# Fitting a nanobody to a NIPSNAP surface

How does a binder grip a surface where arginines and polar amides lie among small alanines and larger hydrophobic side chains? Covering nonpolar surface is generally favorable, but a buried polar group needs a partner to replace the water it loses. Our target, a NIPSNAP family protein from Roseibium, poses this problem across neighboring helices and strands.

Here is the target: MLYDHRTYTCRPGTIKKHLKLYGEHGYDVQRKHLGQPVVYGAVESGNVNSYVHIWVYKDAADRAQRRAALGADPAWQAYLTKSADAAFLVSQVNQLMLPTAFFDPSET

And here is the starting nanobody: QVQLQESGGGLVQAGGSLRLSCVASGRTSSNDQFVWFRQAPGKERKFVAAIERGITAYAESVKGRFTISRDNAKNTVHLQMNSLKPEDTAVYYCHSLDNDTGPSYWGKGTQVTVSS

The two are predicted to dock like this:
Amino acid sequence: MLYDHRTYTCRPGTIKKHLKLYGEHGYDVQRKHLGQPVVYGAVESGNVNSYVHIWVYKDAADRAQRRAALGADPAWQAYLTKSADAAFLVSQVNQLMLPTAFFDPSET
Amino acid sequence: QVQLQESGGGLVQAGGSLRLSCVASGRTSSNDQFVWFRQAPGKERKFVAAIERGITAYAESVKGRFTISRDNAKNTVHLQMNSLKPEDTAVYYCHSLDNDTGPSYWGKGTQVTVSS
Repeated sequence: MLYDHRTYTCRPGTIKKHLKLYGEHGYDVQRKHLGQPVVYGAVESGNVNSYVHIWVYKDAADRAQRRAALGADPAWQAYLTKSADAAFLVSQVNQLMLPTAFFDPSET
Repeated sequence: QVQLQESGGGLVQAGGSLRLSCVASGRTSSNDQFVWFRQAPGKERKFVAAIERGITAYAESVKGRFTISRDNAKNTVHLQMNSLKPEDTAVYYCHSLDNDTGPSYWGKGTQVTVSS
């Protein structure tokens, strides 16, 4: 399994508008191609202009295939255009993670 | 904007080798994901190999025969194809995806033909 942990930061005062835009135009098409995210949450304390979403893949080949399919979907392209025009996002970072041998996600 | 230009395709006998290149022009980032896909006539486009920040992945049908690499200084991705089989005959496409949520880009493809 391969995890993709993503942290996105919005301009102060815009995160609710951004998440509304994403929820209306981006979430369904992203989930169609990438599957159910492990986590999708806004930061409640600390940098409250940020949110975290974590995706899971079988391996790097699965990730490459599903991301290419997402990028080719006109609905996703339309969301990216709306997001760029709105300019709410100011930074986007990610890190790829491997599961540890001792962690069983099915037990939580 | 990113433009992708593939080269290195051609006609080769089974058991032979080819090296494909994909030159990316425009924006450069070491974080970008690059993927080789291939499409045989009348078939779906299929995954071949990927590279992102030094992490590589391969389709099961090409493991041990194909090697993907990236030269960040020249903004070029290579696919070394050894022990070629007639089943490898296809148009090979280079694909790039901005890992920071940018758009994705496709090259025009390069033909690889493996004769028996």

Nothing here comes from experiment: the structures and the binding effects are all computational predictions. Numbering runs sequentially along each chain, without an antibody numbering scheme. Every replacement is in the binder, and each mutant is compared with the running best, initially the starting nanobody.

## Q to R at position 33, G to L at position 102

In CDR1, Q33 rests on target A64 and hydrogen-bonds to target R67. In CDR3, G102 grazes target L80. This mutant is predicted to be very damaging. R33 puts positive charge beside target R67, L102 makes only glancing contacts, and the binder shifts, losing packing elsewhere. Repulsion is a plausible cause, though the leucine may contribute.

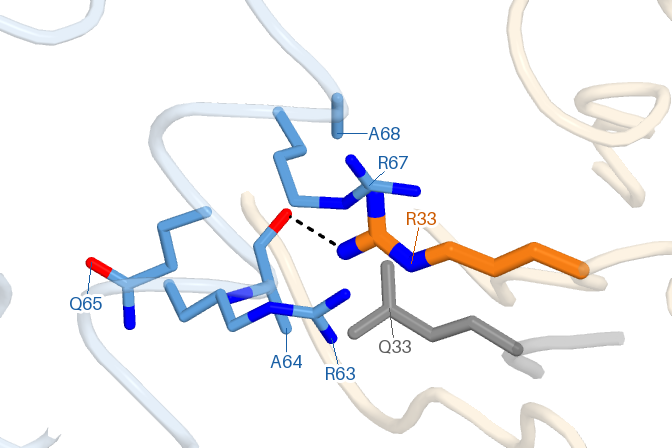
Q to R at position 33 near target R63, A64 and R67, with the old side chain gray, the new one orange and target residues blue. Here and below, any dashes link polar atoms that lie close in one sampled model; the description keeps to bonds found in a majority of the models.

## A to T at position 57, Y to F at position 58

Both positions are in CDR2, where A57 lies against target A60 and A61, and Y58 brushes that same A61. The replacements are expected to hurt. T57 keeps only target A60, and F58 has no lasting contact, so the fit against this helix probably loosens. We keep the starting nanobody.

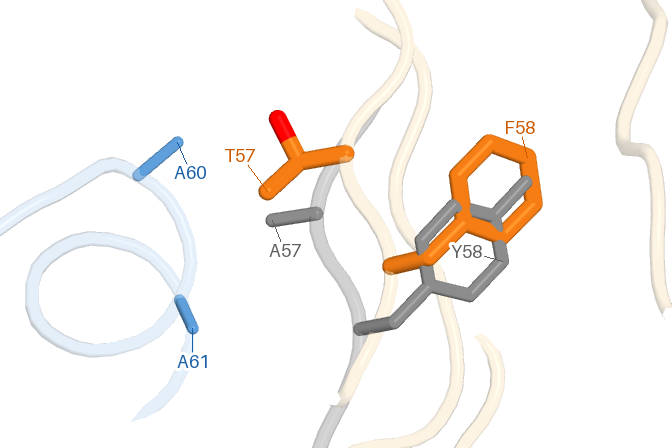
A to T at position 57 and Y to F at position 58, with target A60 and A61.

## V to I at position 35, R to K at position 53

The binder's V35 just reaches target A64, while its R53 hydrogen-bonds to target N94. This pair is predicted to be tolerated, without gain, and is not kept. Lysine preserves the bond. Isoleucine packs against target A64, but binder F47 and H95 lose helix contacts, perhaps canceling the benefit.

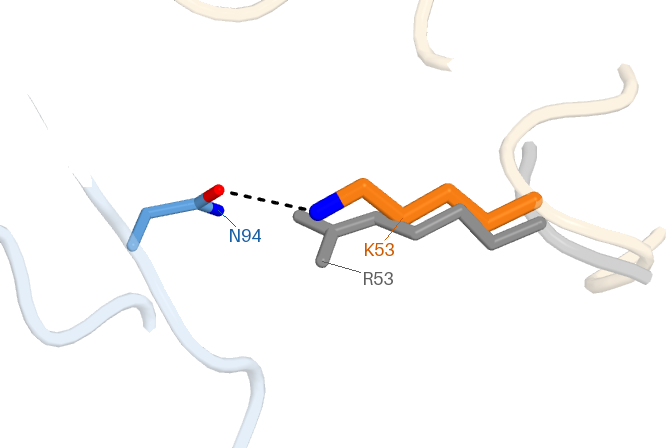
R to K at position 53, with target N94.

## R to N at position 53, A to P at position 57

Again we start from R53 bonded to target N94, and A57 against target A60 and A61. The prediction is that this mutant is harmful. Asparagine seems too short to hold a contact, and proline retains only target A60. Binder S104 gains packing on target G71, apparently too little to compensate.

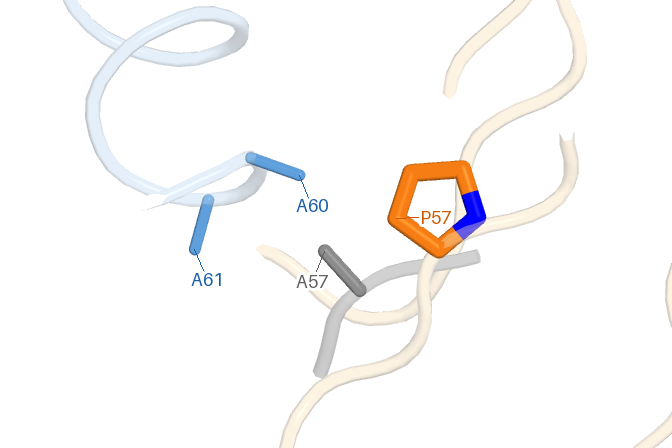
A to P at position 57, with target A60 and A61.

## L to K at position 97, G to W at position 102

Within CDR3, L97 leans on target R67 and G102 skims target L80. Together the replacements are predicted to be damaging. K97 still packs on the arginine, and W102 finds target L70. The contacts don't explain the loss, although a lysine beside an arginine may carry an electrostatic cost.

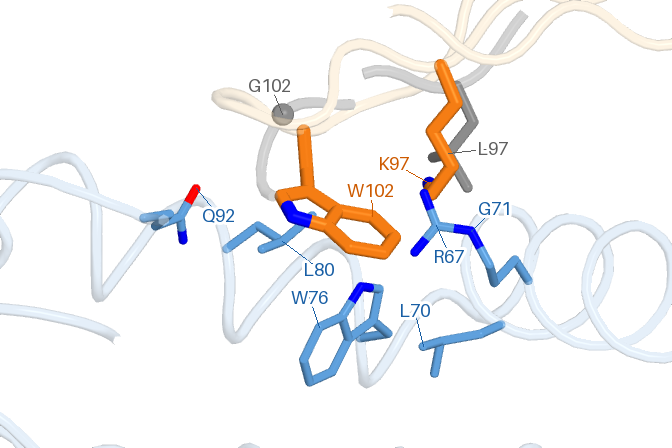
L to K at position 97 and G to W at position 102, with target R67, L70 and L80.

## R to N at position 53, T to I at position 101

Binder R53 supplies its bond to target N94, and T101 lightly touches target R6, Y8 and L80. We expect this combination to hurt. N53 again has no steady partner, while I101 bonds to target Q92 through its backbone. The asparagine is a suspect, but it is never tested alone.

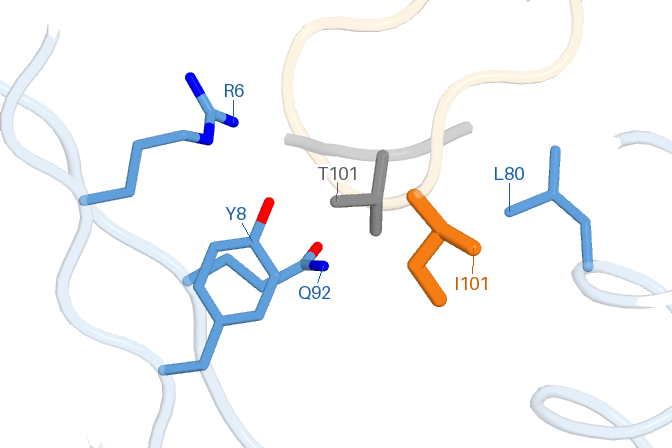
T to I at position 101, with target R6, Y8, L80 and Q92.

## N to D at position 99, D to H at position 100

Binder N99 hydrogen-bonds to target R63 and N94 and, through backbone, to target R6. D100 has a backbone bond to target Q92. The mutant is predicted to be harmless but no better, so we leave it. D99 forms salt bridges with target R6, R63 and R67, and H100 packs on target Q92 and V93. However, D99 also approaches target D4, and that like charge may offset the attraction.

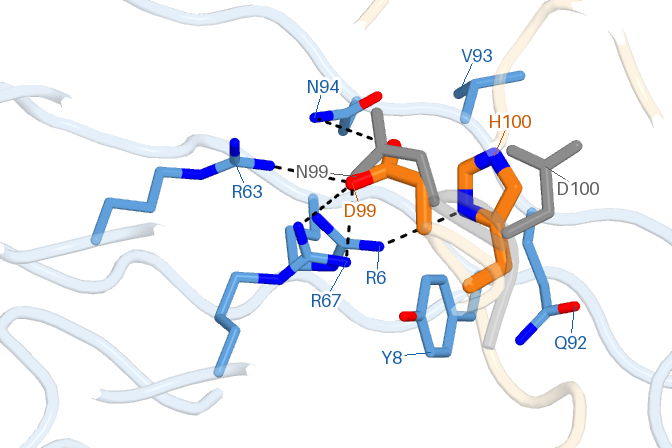
N to D at position 99 and D to H at position 100, with target R6, R63, R67, Q92 and V93.

## L to V at position 97, D to F at position 100

L97 sits against target R67, and D100 holds target Q92 only through a backbone bond. These replacements are predicted to be advantageous, and both enter the running best. Valine eases away from the arginine, while F100 spreads over target R6, Y8, Q92, V93 and N94. Binder T101 also settles onto target L80. The ring's coverage of the strands is the likelier source of the gain.

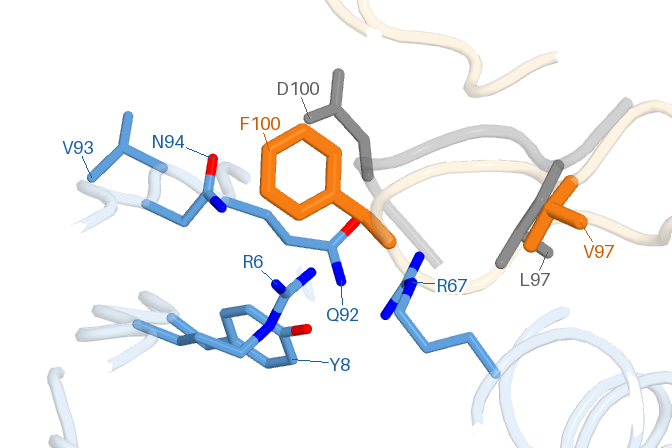
L to V at position 97 and D to F at position 100, with target R6, Y8, R67 and Q92 to N94.

## T to I at position 28, G to E at position 102

T28 in CDR1 has no stable target contact, and G102 hardly reaches target L80. This pair is expected to help, and we carry both forward. I28 stays out of contact. E102 forms a salt bridge with target R6, hydrogen-bonds to target Y8 and packs on target W76, which suggests it drives the improvement. Meanwhile, binder E52 takes over the bond to target N94 from R53.

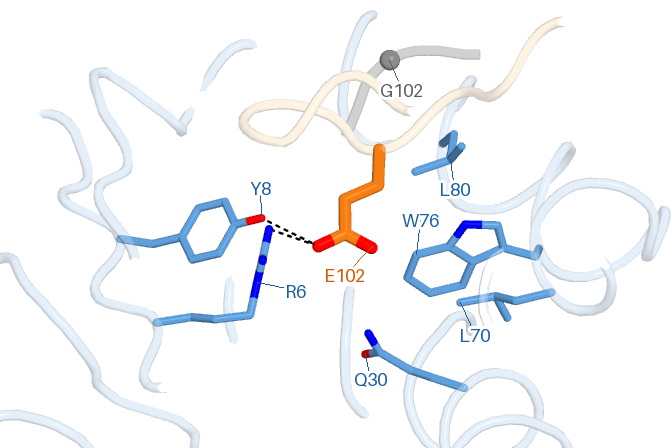
G to E at position 102, with target R6, Y8, W76 and L80.

## F to K at position 100, E to S at position 102

In the running best, F100 now covers target L89 through Q92, and E102 engages target R6, Y8 and W76. Replacing both is predicted to be severely harmful. K100 contacts only target Q92, and S102 merely brushes target W76 and L80. Ring packing and the salt bridge vanish together, so we cannot divide the cost.

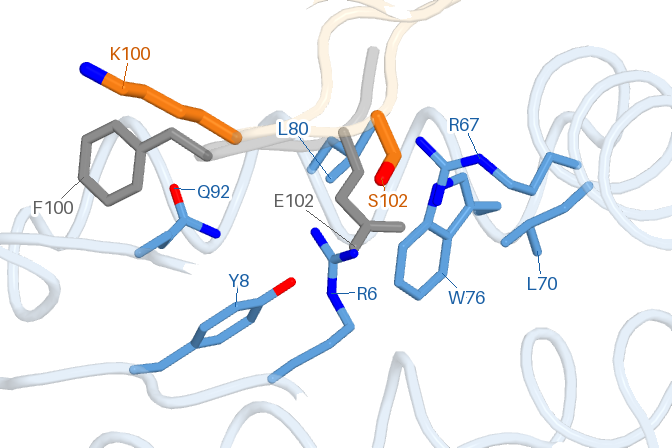
F to K at position 100 and E to S at position 102, with target R6, Y8, W76 and Q92.

## R to K at position 53

By now, binder R53 only grazes target N94. Lysine is predicted to be tolerated, with no real change. It hydrogen-bonds to the backbone of that asparagine, and the two long, basic side chains appear interchangeable here. The running best keeps arginine.

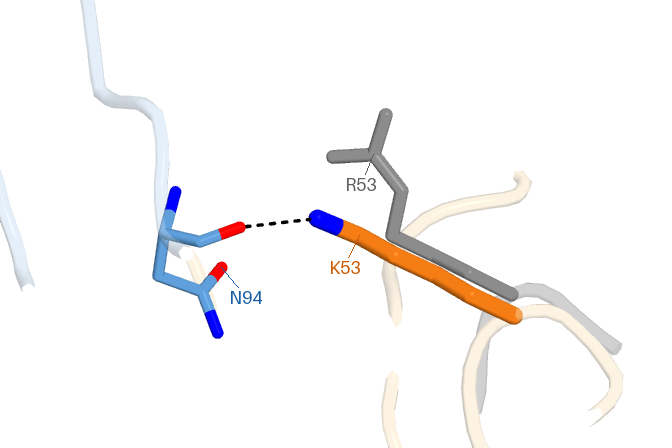
R to K at position 53, beside target N94.

## E to T at position 52

In CDR2, E52 makes a salt bridge with target R63 and a hydrogen bond to target N94. This single replacement is expected to hurt badly. Threonine holds no steady contact, the binder moves, and its Q33, V35 and V97 lose their hold on the helix. The glutamate's charge and reach probably anchor the whole arrangement.

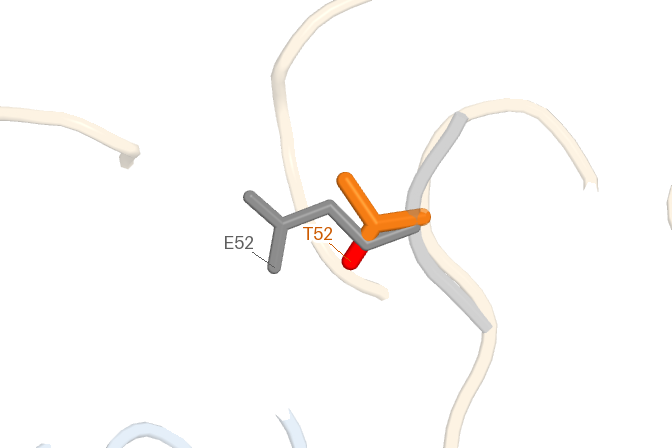
E to T at position 52, with the old binder laid onto the new pose and no target residue near enough to draw.

## N to T at position 99

Binder N99 hydrogen-bonds to target R6 and R67, with backbone bonds to target R6 and Y8. The prediction for threonine is strongly damaging. Only the backbone bond to target R6 survives, and neighboring F100 slips off target V90 and S91. Asparagine seems both to bond the arginines and to position the loop.

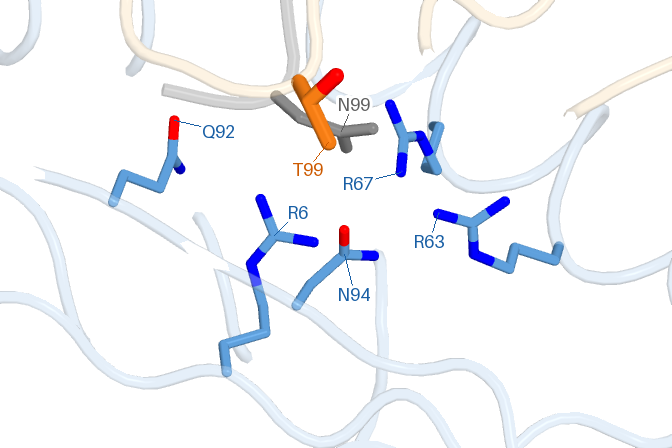
N to T at position 99, with target R6, R63 and R67.

## V to D at position 35, R to K at position 53

V35 now packs on target A64, and R53 still skims target N94. This mutant is predicted to be harmful. D35 scarcely touches the alanine, and K53 remains marginal. Since the lysine alone is tolerated, the cost probably comes from aspartate, a charge facing a methyl group.

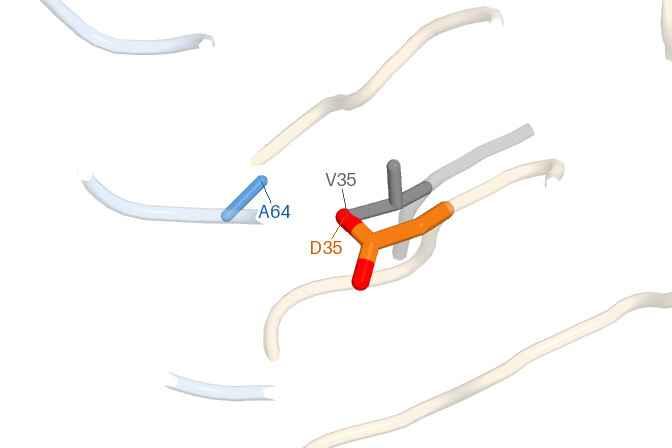
V to D at position 35, with target A64.

## E to F at position 52, A to I at position 57

E52 links target R63 and N94, while A57 now just brushes target A60. These replacements are expected to hurt greatly. The modeling yields no reliable binding arrangement, so we cannot read new contacts. Losing the glutamate could be enough, judging by threonine at that position, though isoleucine may add to the damage.

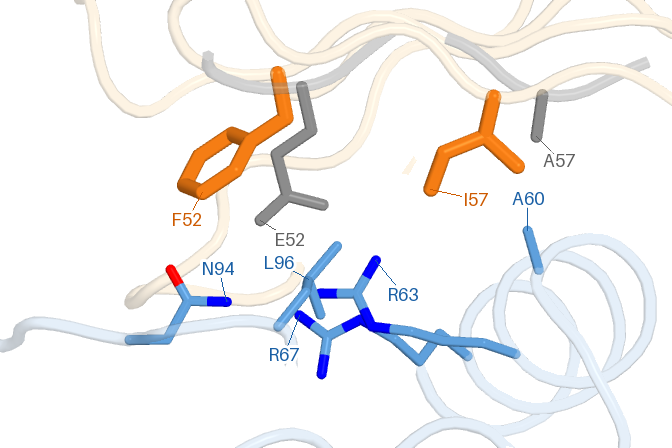
E to F at position 52 and A to I at position 57, with target A60, R63 and N94.

## V to I at position 97, E to Y at position 102

V97 rests on target R67, and E102 pairs with target R6 while contacting Y8 and W76 on the target. The mutant is predicted to be highly damaging. I97 keeps its packing. Y102 hydrogen-bonds to target R6 and packs on target W76, but offers no charge, and binder N99 loses bonds to the strand. The missing salt bridge is a likely cause.

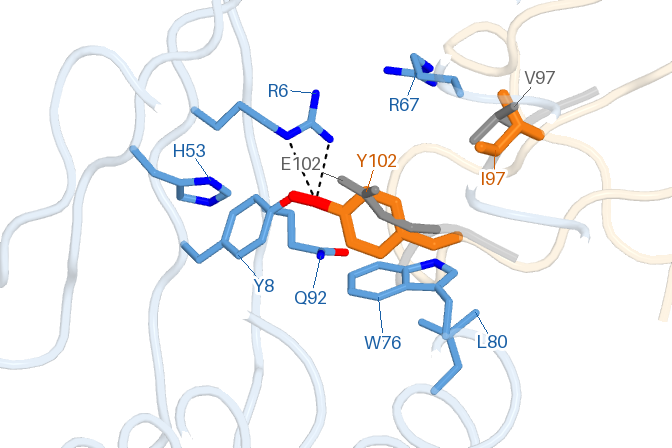
V to I at position 97 and E to Y at position 102, with target R6, Y8, R67 and W76.

## Q to N at position 33, F to T at position 100

Q33 hydrogen-bonds to target R67, and F100 lies along target L89 through Q92. Shrinking both is predicted to be very harmful. N33 falls short of bonding, T100 has only a backbone bond to target Q92, and binder N99 loses strand bonds. Lost reach and lost ring packing may both contribute.

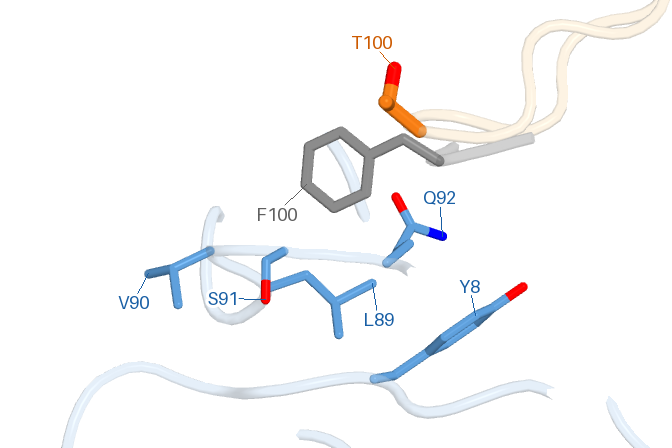
F to T at position 100, with target Y8 and L89 to Q92.

## P to W at position 103

In CDR3, P103 packs against target L80. Tryptophan is predicted to be helpful, and it joins the running best. W103 covers target Q77 as well as L80, and binder E102 gains packing on that leucine. The broad indole probably buries more of the helix than proline can.

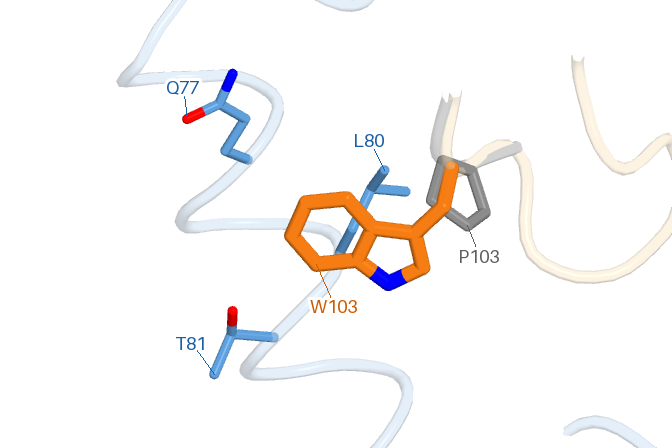
P to W at position 103, with target Q77, L80 and T81.

## What this target wants

The best design overall carries I28, V97, F100, E102 and W103. It is predicted to bind far better than the starting nanobody, with a confidently modeled interface.

Here is its sequence: QVQLQESGGGLVQAGGSLRLSCVASGRISSNDQFVWFRQAPGKERKFVAAIERGITAYAESVKGRFTISRDNAKNTVHLQMNSLKPEDTAVYYCHSVDNFTEWSYWGKGTQVTVSS

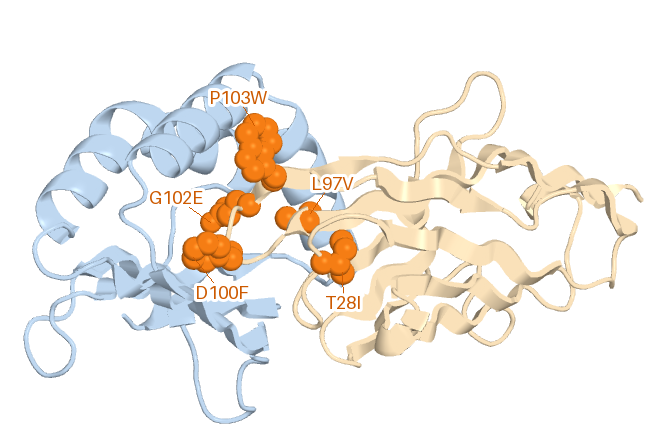
The final complex, with the target pale blue, the binder pale orange and side chains that differ from the start as orange spheres.

The predictions favor well-placed polar partners for the target's arginines: binder E52 for R63 and R67, binder E102 for R6, and the amides of binder N99 and Q33 nearby. Single replacements support E52 and N99 directly, whereas the case for E102 and Q33 rests on paired changes.

They also favor aromatic coverage, with binder F100 along the target strand around V90 to Q92, and W103 over target Q77 and L80. The target's alanine-rich helix suits nonpolar partners, supplied by binder V35, F37, F47 and W106. Position 53 accepts either arginine or lysine.

The predictions argue against positive charge facing target R67, an acid facing target A64, bulkier residues at binder position 57, and giving up the glutamates or the ring at position 100. Extra contacts are no guarantee: the favored side chains match the chemistry opposite them while leaving the surrounding network in place.